The target was a VWFD domain-containing protein from Sphingomonadales.

Target sequence: MRSNSLKCLWLAAALSGVAASPALAQEAAGRATDYTEVTSWPDWSGIWSPGVSAASRTTATPPKLTPEGQKLVDAFNAGKERGENLQTQAANCVPNGMPGIMRLPYPIEFTYSPGRVNILIETYSQVRRVYVDGRPLPEDPDPAFNGHSVGHWDGDTLVIDTIGVNPAVSVVSGIHATENTRFRERITRTAPDHLVDEITITDPAIFAEPYVMVQNYKLEPTWEMREYVCQENNRDGADAEGRPVMDLGDPFEGLEE

Starting minibinder sequence: MLTPVQKMLLDQASEDSDEFLDVNGYTKDQVSDGDLELIEDFFFNRRKREYLKERGLIDPDDN

Folding the sequences together gives this model.
């Protein structure tokens, strides 16, 4: 009776130790609001422009395609030769997605939240959210133009894995993302005014080997992020054949002859 | 029909875009038509802002 009562009390205290279960849930919520962890991360503050410095030149390397990948490129090029109506993503204000969103000349900015690196991108006012809290990539992600990203700090390098990029995204000319397309990035501040993003693309059905792109960034100490409104910045339109044309509205208003 | 100023700004933007592609090691295979148009839009808008600033038509403190 006495040991059974003590066992019942321990079970009730273990159920009231509940504090453990609610504390675990509250602790997870607490981690979502704890900014102290971000002070240990590399300082990438400021506005960064994609590289236009001669010192940061990258040698072009074409992708190595599988026979299936080559068929897709050949079909795309044949369609262009026939003058088929192919509206660009830009003409319809559709975001570029990965990897293009990281390689345009528009500035980017890094900001930190608990468990997350945010990449603010002037192009279409996009944000990439990179979760560095140890969560796995989602198993069946809904397609997104920038995909779904998790990462970790490898010393001063941010390693990012991205999947679930929308199939409307052109990864390279004539090649769209598939459900099997994966991105790995390694982002490092290599000098006080220089960042490098090494982007590796894998899709074994399309690329015969991993395809590596390198994007350089320069720190711009006097720049600010601008509002991006597609209709105000878009030179693209479509003619009657659906080909890209310059449709600026009156972008020249206020210009002298 | 383009005015001389419109043509000048478009030509400058095209040259800037070609330089951007070159220094970043881009080939035709690496740039979608959509990405290329946004690259050209960036440099056109930058050239236009510079032109307007030089003529006192917008605030010289604008970037």
């Amino acid at each position: 009776m006495r040991s059974n009562s003590l066992k019942c009390l321990w079970l009730a205290a273990a159920l009231s130790g509940v504090a453990a279960s609610p504390a675990l849930a509250q602790e997870a919520a607490g981690r979502a609001t704890d900014y102290t962890e971000v002070t240990s991360w590399p300082d990438w503050s400021g506005i960064w422009s994609p590289g236009v410095s001669a010192a940061s030149r990258t040698t072009a390397t074409p992708p190595k395609l599988t026979p299936e990948g080559q068929k897709l490129v050949d079909a795309f090029n044949a369609g262009k030769e026939r003058g088929e109506n192919l509206q660009t993503q830009a003409a319809n204000c559709v975001p570029n997605g990965m990897p293009g969103i990281m390689r345009l000349p528009y500035p980017i900015e890094f900001t930190y939240s608990p468990g997350r690196v945010n990449i603010l991108i002037e192009t279409y006012s996009q944000v990439r959210r990179v979760y560095v809290d140890g969560r796995p990539l989602p198993e069946d992600p809904d397609p997104a133009f920038n995909g779904h990203s998790v990462g970790h700090w490898d010393g001063d390098t941010l390693v990012i894995d991205t999947i679930g990029v929308n199939p409307a995204v052109s990864v390279v000319s004539g090649i769209h993302a598939t459900e099997n397309t994966r991105f790995r990035e390694r982002i490092t501040r290599t000098a006080p005014d220089h960042l490098v993003d090494e982007i590796t693309i894998t899709d074994p059905a399309i690329f015969a080997e991993p395809y590596v792109m390198v994007q350089n960034y320069k720190l711009e100490p006097t720049w600010e992020m601008r509002e991006y409104v597609c209709q105000e910045n878009n030179r693209d339109g479509a003619d009657a054949e659906g080909r890209p044309v310059m449709d600026l509205g009156d972008p020249f208003e206020g210009l002298e002859e | 029909m383009l005015t001389p100023v419109q043509k000048m700004l478009l030509d400058q933007a095209s040259e800037d875009s070609d330089e951007f592609l070159d220094v970043n090691g881009y080939t035709k295979d690496q740039v979608s038509d959509g990405d290329l148009e946004l690259i050209e839009d960036f440099f056109f808008n930058r050239r236009k802002r510079e032109y307007l600033k030089e003529r006192g038509l917008i605030d010289p403190d604008d970037n």

Every structure and outcome described here was predicted by computation, and none was measured.

The first mutant changed binder Asp41 to Pro and ranked far worse than the starting design. From the second helix, the aspartate had lain against target Asn234 and formed a salt bridge and a hydrogen bond with Arg235. The mutant could not be placed reliably on the target. Proline lacks the amide hydrogen that a helix needs, so it probably disturbed the helix itself.

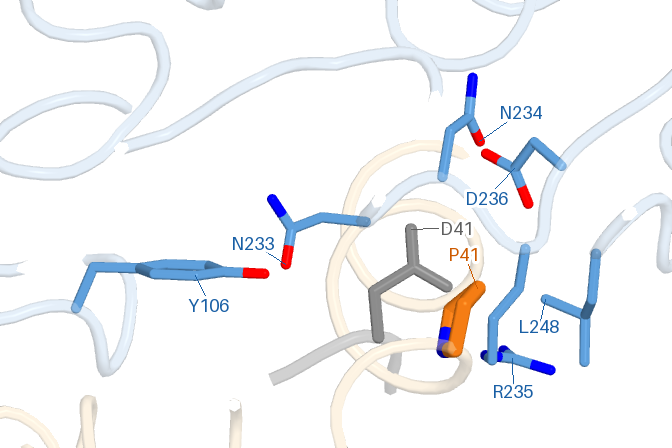
Asp41 to Pro, laid onto the earlier design's pose near target Asn234 and Arg235, with the old side chain gray, the new one orange and target residues blue. These views use one predicted model apiece and draw its polar contacts as dashes; only those that persist from model to model count as bonds in the text.

Changing binder Phe20 to Met also ranked far worse. This first-helix ring had rested on target Pro50 and Pro105, and with methionine no convincing complex emerged. Aromatic rings stack well against prolines, which a flexible chain may have been unable to imitate.

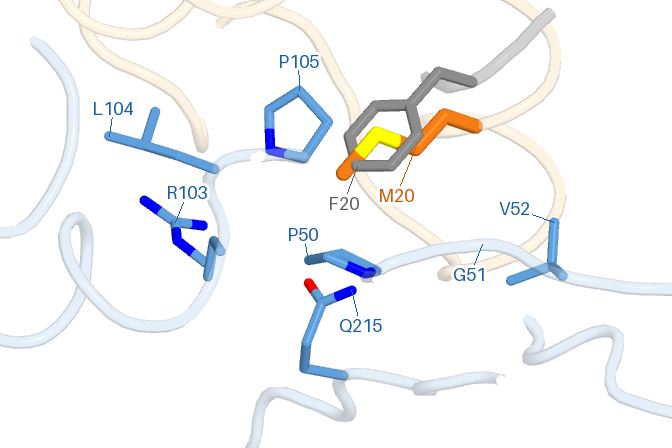
Phe20 to Met near target Pro50, Val52 and Pro105.

A mutant combining Gly34 to Leu, Asp41 to Leu and Phe44 to Pro, all in the binder's second helix, ranked far worse. Gly34 had only grazed the target, whereas Asp41 had paired with target Arg235 and Phe44 had covered Leu248 and Phe252. No dependable arrangement was found. A proline within the helix was again a plausible cause, though it was not tested separately.

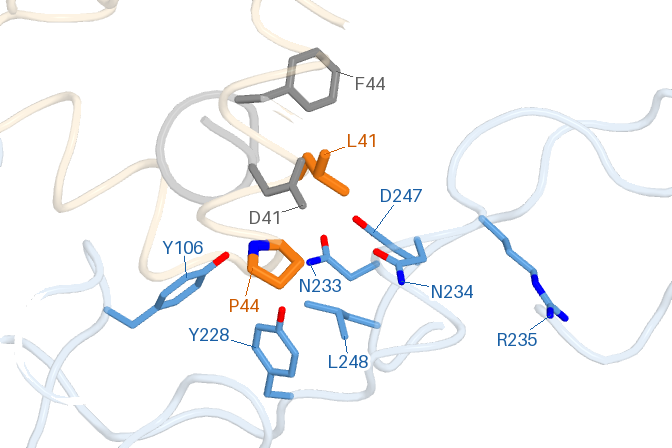
Asp41 to Leu and Phe44 to Pro near target Asn234, Arg235 and Leu248.

With Phe42 to Leu in the same helix, the binder ranked worse. Leucine still touched target Pro105 and Tyr106, but this position's backbone hydrogen bond to Tyr106 disappeared, as did those from binder Val23 and Gly25 to target Thr58. Despite gains elsewhere, the smaller side chain seemed to seat the binder less well.

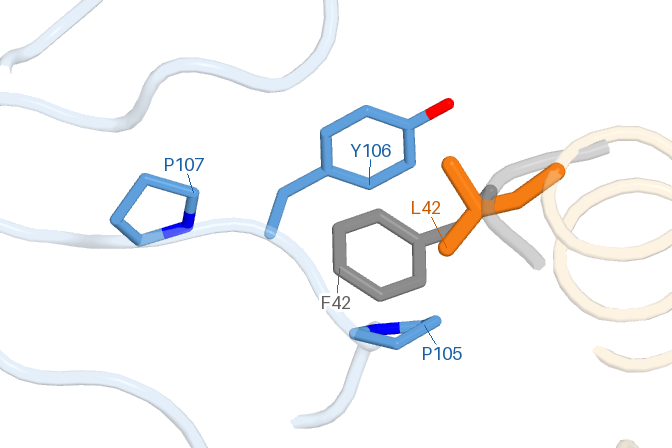
Phe42 to Leu beside target Pro105 and Tyr106.

Glu15 to Lys, in the binder's first helix, ranked better. Neither residue made lasting contact with the target. Elsewhere, binder Leu9 gained target Phe252 and binder Gln30 gained Pro62, while binder Val23 lost its packing against Arg57. The charge reversal may have acted indirectly on this acidic binder, but the contacts gave no clear explanation. This mutant became the best design so far.

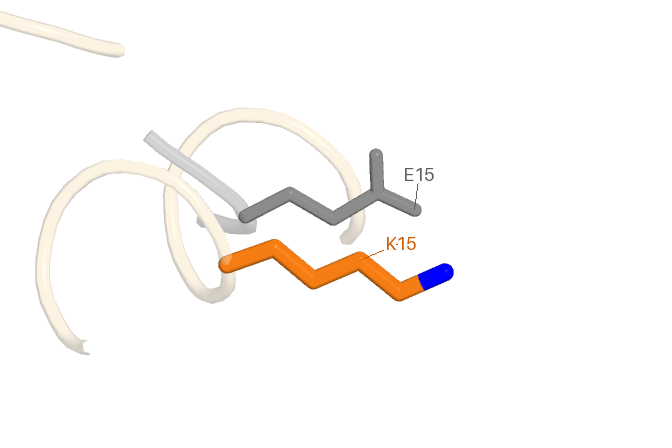
Glu15 to Lys, with no target residue close enough to be drawn.

The next mutant carried Thr3 to Arg, Leu10 to Phe and Phe42 to Leu, and it ranked far worse than the best design so far. Near the binder's N terminus, Thr3 had touched target Glu256 and Leu10 had touched Leu248, and neither replacement kept a hold. Leu42 stayed on target Pro105 and Tyr106. It had been unfavorable alone and probably contributed here.

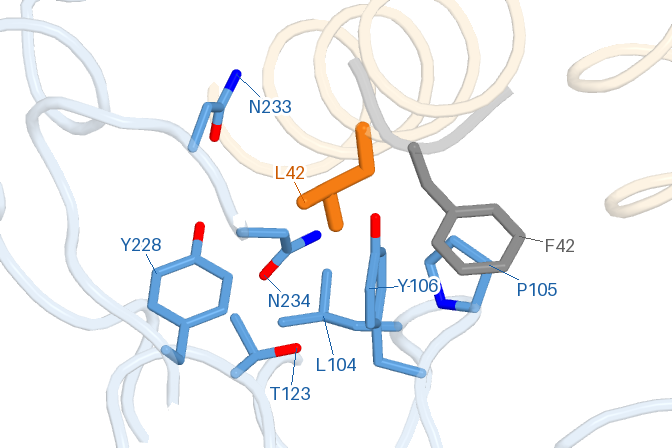
Phe42 to Leu near target Leu104, Pro105 and Tyr106.

Val31 to Ile, in the loop between the binder's helices, left the ranking about the same. Valine had shared a backbone hydrogen bond with target Ser173, whereas isoleucine merely brushed Ser173 and Arg103. That bond appeared dispensable, and the substitution was not retained at this stage.

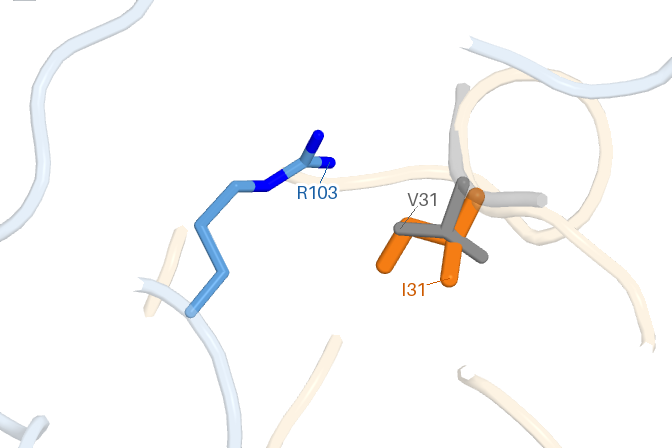
Val31 to Ile near target Arg103.

Together, Gln30 to Phe, Val31 to Ile and Glu37 to Met ranked far better. Loop residue Gln30 had touched target Pro62 and hydrogen bonded to Thr61 and Arg103. Phenylalanine instead nestled among target Pro62, Pro63, Leu65, Val73 and Val172, and took over the backbone bond to Ser173 from binder position 31. In the second helix, Glu37 had sat close to the like charge of target Asp236, whereas neutral methionine lay against Ala90, Ala91, Asn234 and Asp236.

Filling a hydrophobic pocket and relieving repulsion could both have helped, and their shares could not be separated. Ile31 had done little alone. All three substitutions joined Lys15 in the best design so far.

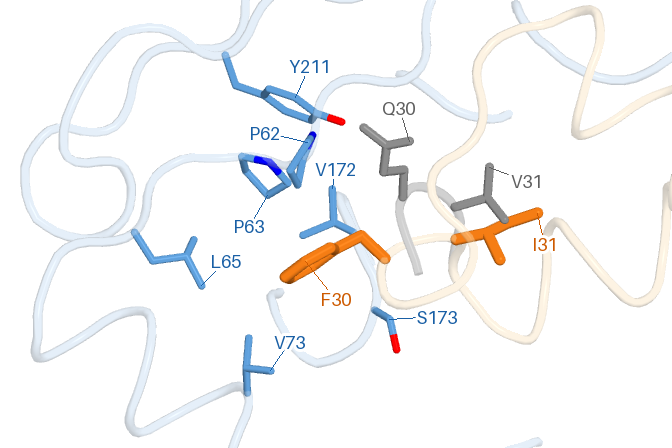
Gln30 to Phe and Val31 to Ile near target Pro62, Pro63, Leu65, Val73, Val172 and Ser173.

The combination of Phe44 to Gly, Asn45 to Leu and Leu57 to Phe ranked worse. Glycine gave up the ring's packing against target Arg235, Leu248 and Phe252, and leucine could not repeat the asparagine's hydrogen bond to the Asn233 backbone. In the binder's tail, position 57 lost target Leu255. Any of these losses could have mattered, as could glycine's tendency to loosen a helix.

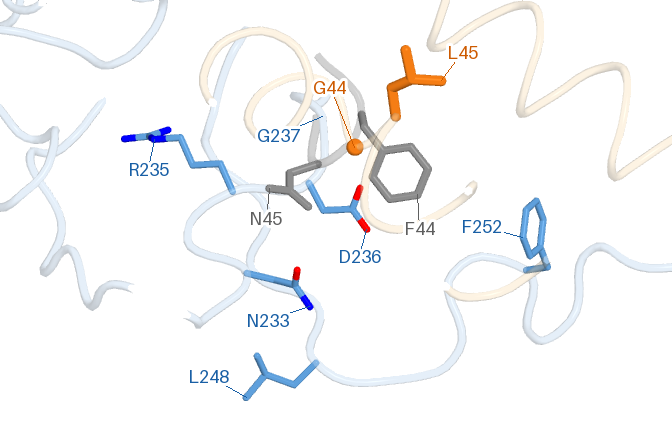
Phe44 to Gly and Asn45 to Leu near target Asn233, Arg235, Leu248 and Phe252.

A mutant with Asp35 to Glu, Asp41 to Ile and Asn45 to Arg in the binder's second helix likewise ranked worse. The longer Glu35 lost the hydrogen bond to target Asn96, and Ile41 lost the pairing with Arg235, although Arg45 still bonded to Asn233. The polar fit along this helix seemed to suffer, but no single substitution could be blamed.

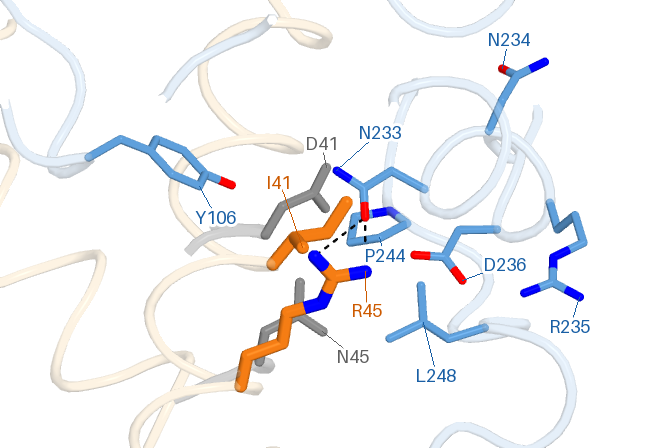
Asp41 to Ile and Asn45 to Arg near target Asn233, Asn234 and Arg235.

Binder Lys48 to Tyr made little difference to the ranking and was not kept. Lysine had leaned on target Pro251 from the second helix, while tyrosine only skimmed Asp250 and Pro251. The salt bridge from binder Glu40 to target Arg235 also vanished, suggesting that neither contact was essential.

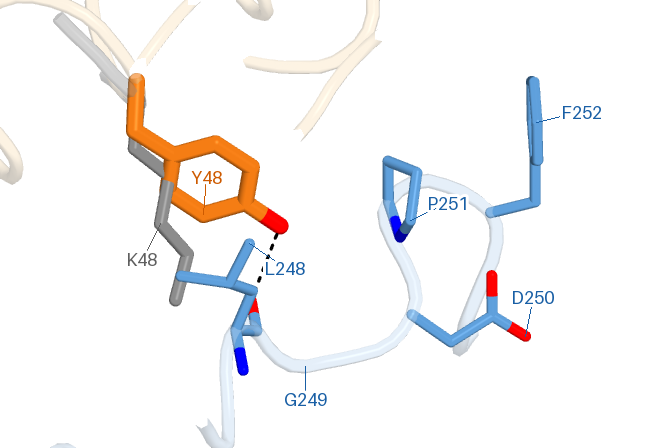
Lys48 to Tyr near target Asp250 and Pro251.

When binder Phe20 was changed to Gln, the mutant ranked far worse. The ring had covered target Pro50, Val52 and Pro105, a patch that glutamine scarcely reached, and nearby binder Val23 lost its contacts with Arg57 and Thr58. Since both nonpolar methionine and polar glutamine had fared badly, the ring's shape probably mattered as well as its hydrophobicity.

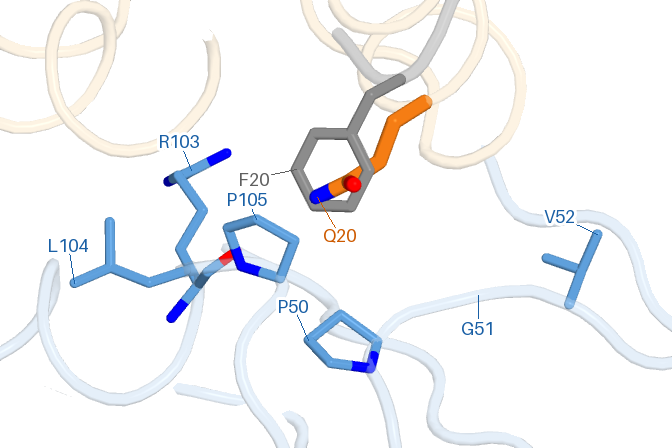
Phe20 to Gln near target Pro50, Val52 and Pro105.

Asp33 to Glu, at the start of the binder's second helix, ranked about the same. Glutamate preserved the salt bridge with target Lys80 and the contact with Gln87, while also reaching Phe76 and hydrogen bonding to Ser173. The added contacts brought no evident benefit, and Asp33 stayed.

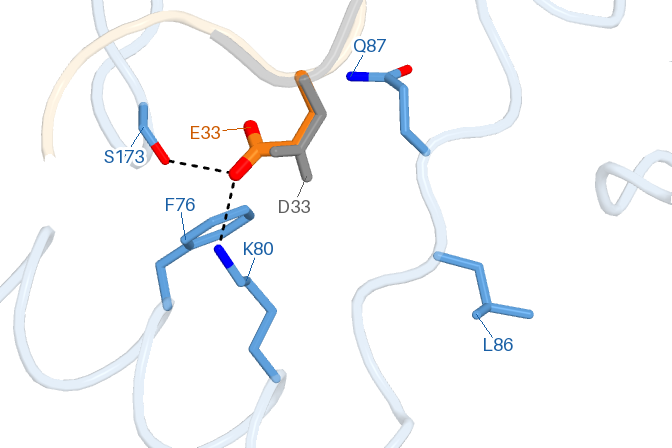
Asp33 to Glu near target Phe76, Lys80, Gln87 and Ser173.

The ranking was also essentially unchanged by binder Asp41 to Ser, which was not adopted. Serine surrendered the contacts with target Asn234 and Arg235 and only lightly touched Tyr106 and Asn233. The salt bridge was therefore apparently optional, supporting the idea that proline at this position had harmed the helix.

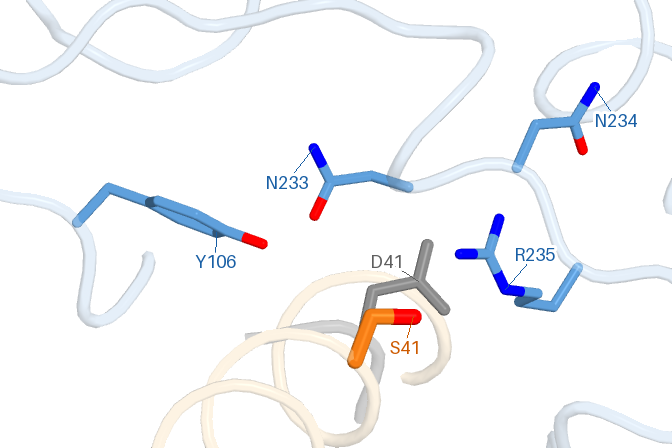
Asp41 to Ser near target Tyr106, Asn233, Asn234 and Arg235.

Asn24 to Thr, Asp29 to Leu and Lys48 to Trp together ranked far worse. At the end of the binder's first helix, threonine kept the backbone bond to target Arg103 but lost the asparagine's hydrogen bonds to Gly51 and Gln215. Leu29 gained a backbone bond to target Ser173, and Trp48 reached Phe252 as well as Pro251. The binder shifted, and its Gly25 and Tyr26 lost hydrogen bonds too. Disruption of this polar network was a plausible cause, though no substitution was isolated.

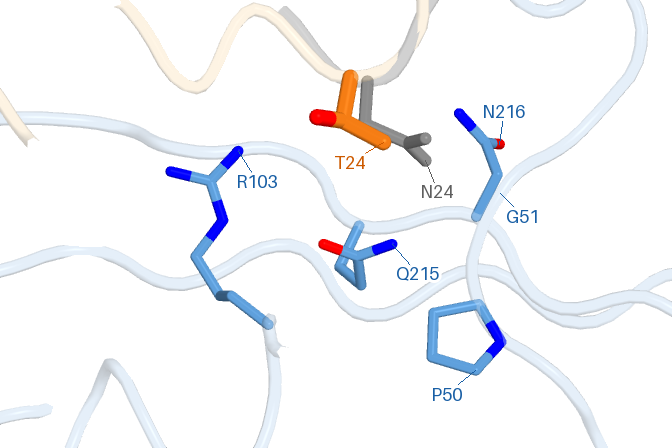
Asn24 to Thr near target Gly51, Arg103 and Gln215.

In the binder's first helix, a mutant bearing Val5 to Ile, Phe20 to Ile and Asp22 to Tyr ranked far worse. Ile5 made firmer contact with target Leu255, but Ile20 retained only Pro50 from the ring's patch, and Tyr22 forfeited the salt bridge with Arg57. The result fitted the earlier sensitivity of position 20, although the other substitutions may have contributed.

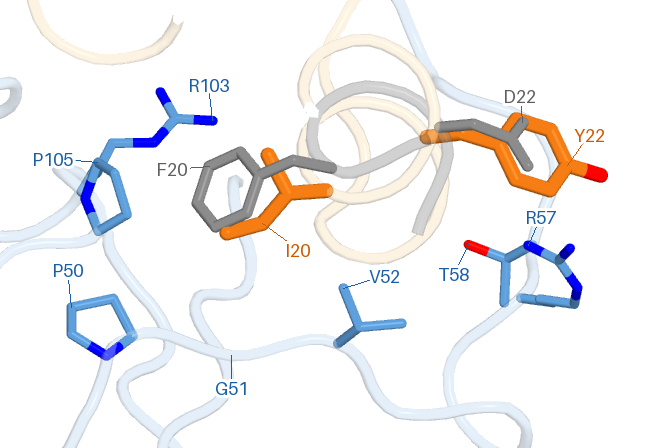
Phe20 to Ile and Asp22 to Tyr near target Pro50, Val52, Arg57 and Pro105.

Binder Phe42 to Val ranked far worse. Like leucine, valine remained against target Pro105 and Tyr106 but lost the backbone hydrogen bond to Tyr106. Farther away, binder Phe20 slipped off target Val52 and binder Phe30 off Leu65. The site seemed to need a large ring, and valine's poor fit to helices may have added to the cost.

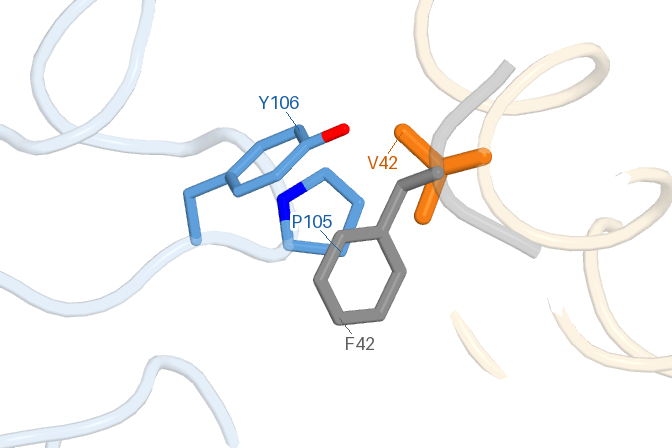
Phe42 to Val beside target Pro105 and Tyr106.

A mutant with Leu10 to Val, Met37 to Phe and Leu52 to Lys ranked about level with the best design so far and did not replace it. Binder positions 10 and 52 let go of target Leu248 and Leu255, respectively. Phe37 kept Ala90 and touched Arg235 in place of Ala91, Asn234 and Asp236. Unless opposing effects cancelled, these positions had some latitude.

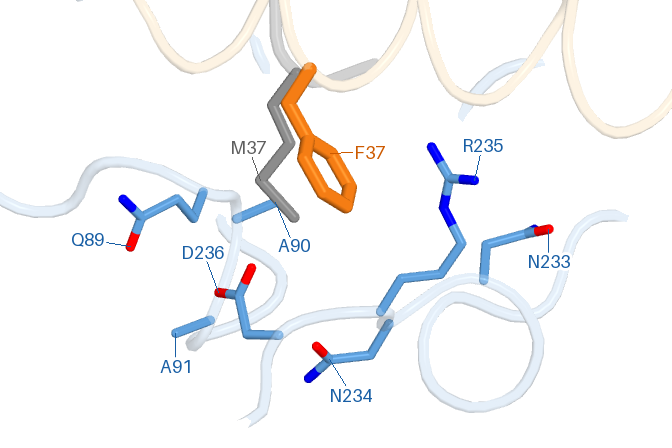
Met37 to Phe near target Ala90, Ala91, Arg235 and Asp236.

The best design overall carried Glu15 to Lys, Gln30 to Phe, Val31 to Ile and Glu37 to Met. It ranked far better than the starting design, and its interface was predicted with confidence.

Final sequence: MLTPVQKMLLDQASKDSDEFLDVNGYTKDFISDGDLMLIEDFFFNRRKREYLKERGLIDPDDN

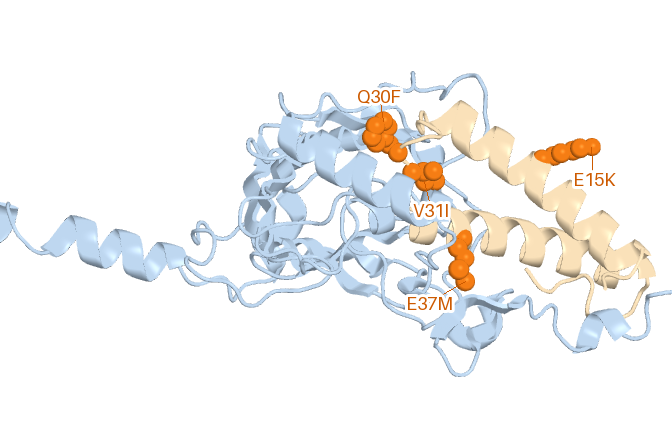
The whole final complex, with the target pale blue, the binder pale orange and the side chains that differ from the start shown as orange spheres.

Against this target, the predictions favored aromatic rings on proline-rich surfaces. Binder Phe20 on target Pro50, Val52 and Pro105, and binder Phe42 on Pro105 and Tyr106, had the clearest support, since every replacement tested alone ranked lower. The largest gain paired binder Phe30, in the pocket around target Pro62, Leu65 and Val172, with an uncharged, hydrophobic residue at position 37 beside target Asp236. Lysine was preferred to glutamate at binder position 15, away from the interface.

Less certainly, because they were changed only in combination, the predictions favored keeping binder Phe44 on target Leu248 and Phe252, along with the polar contacts of binder Asp22, Asn24, Asp35 and Asn45. Either acid served at binder position 33 opposite target Lys80, and position 41 tolerated serine. The changes to avoid were proline within the second helix and smaller or non-aromatic side chains at binder positions 20 and 42.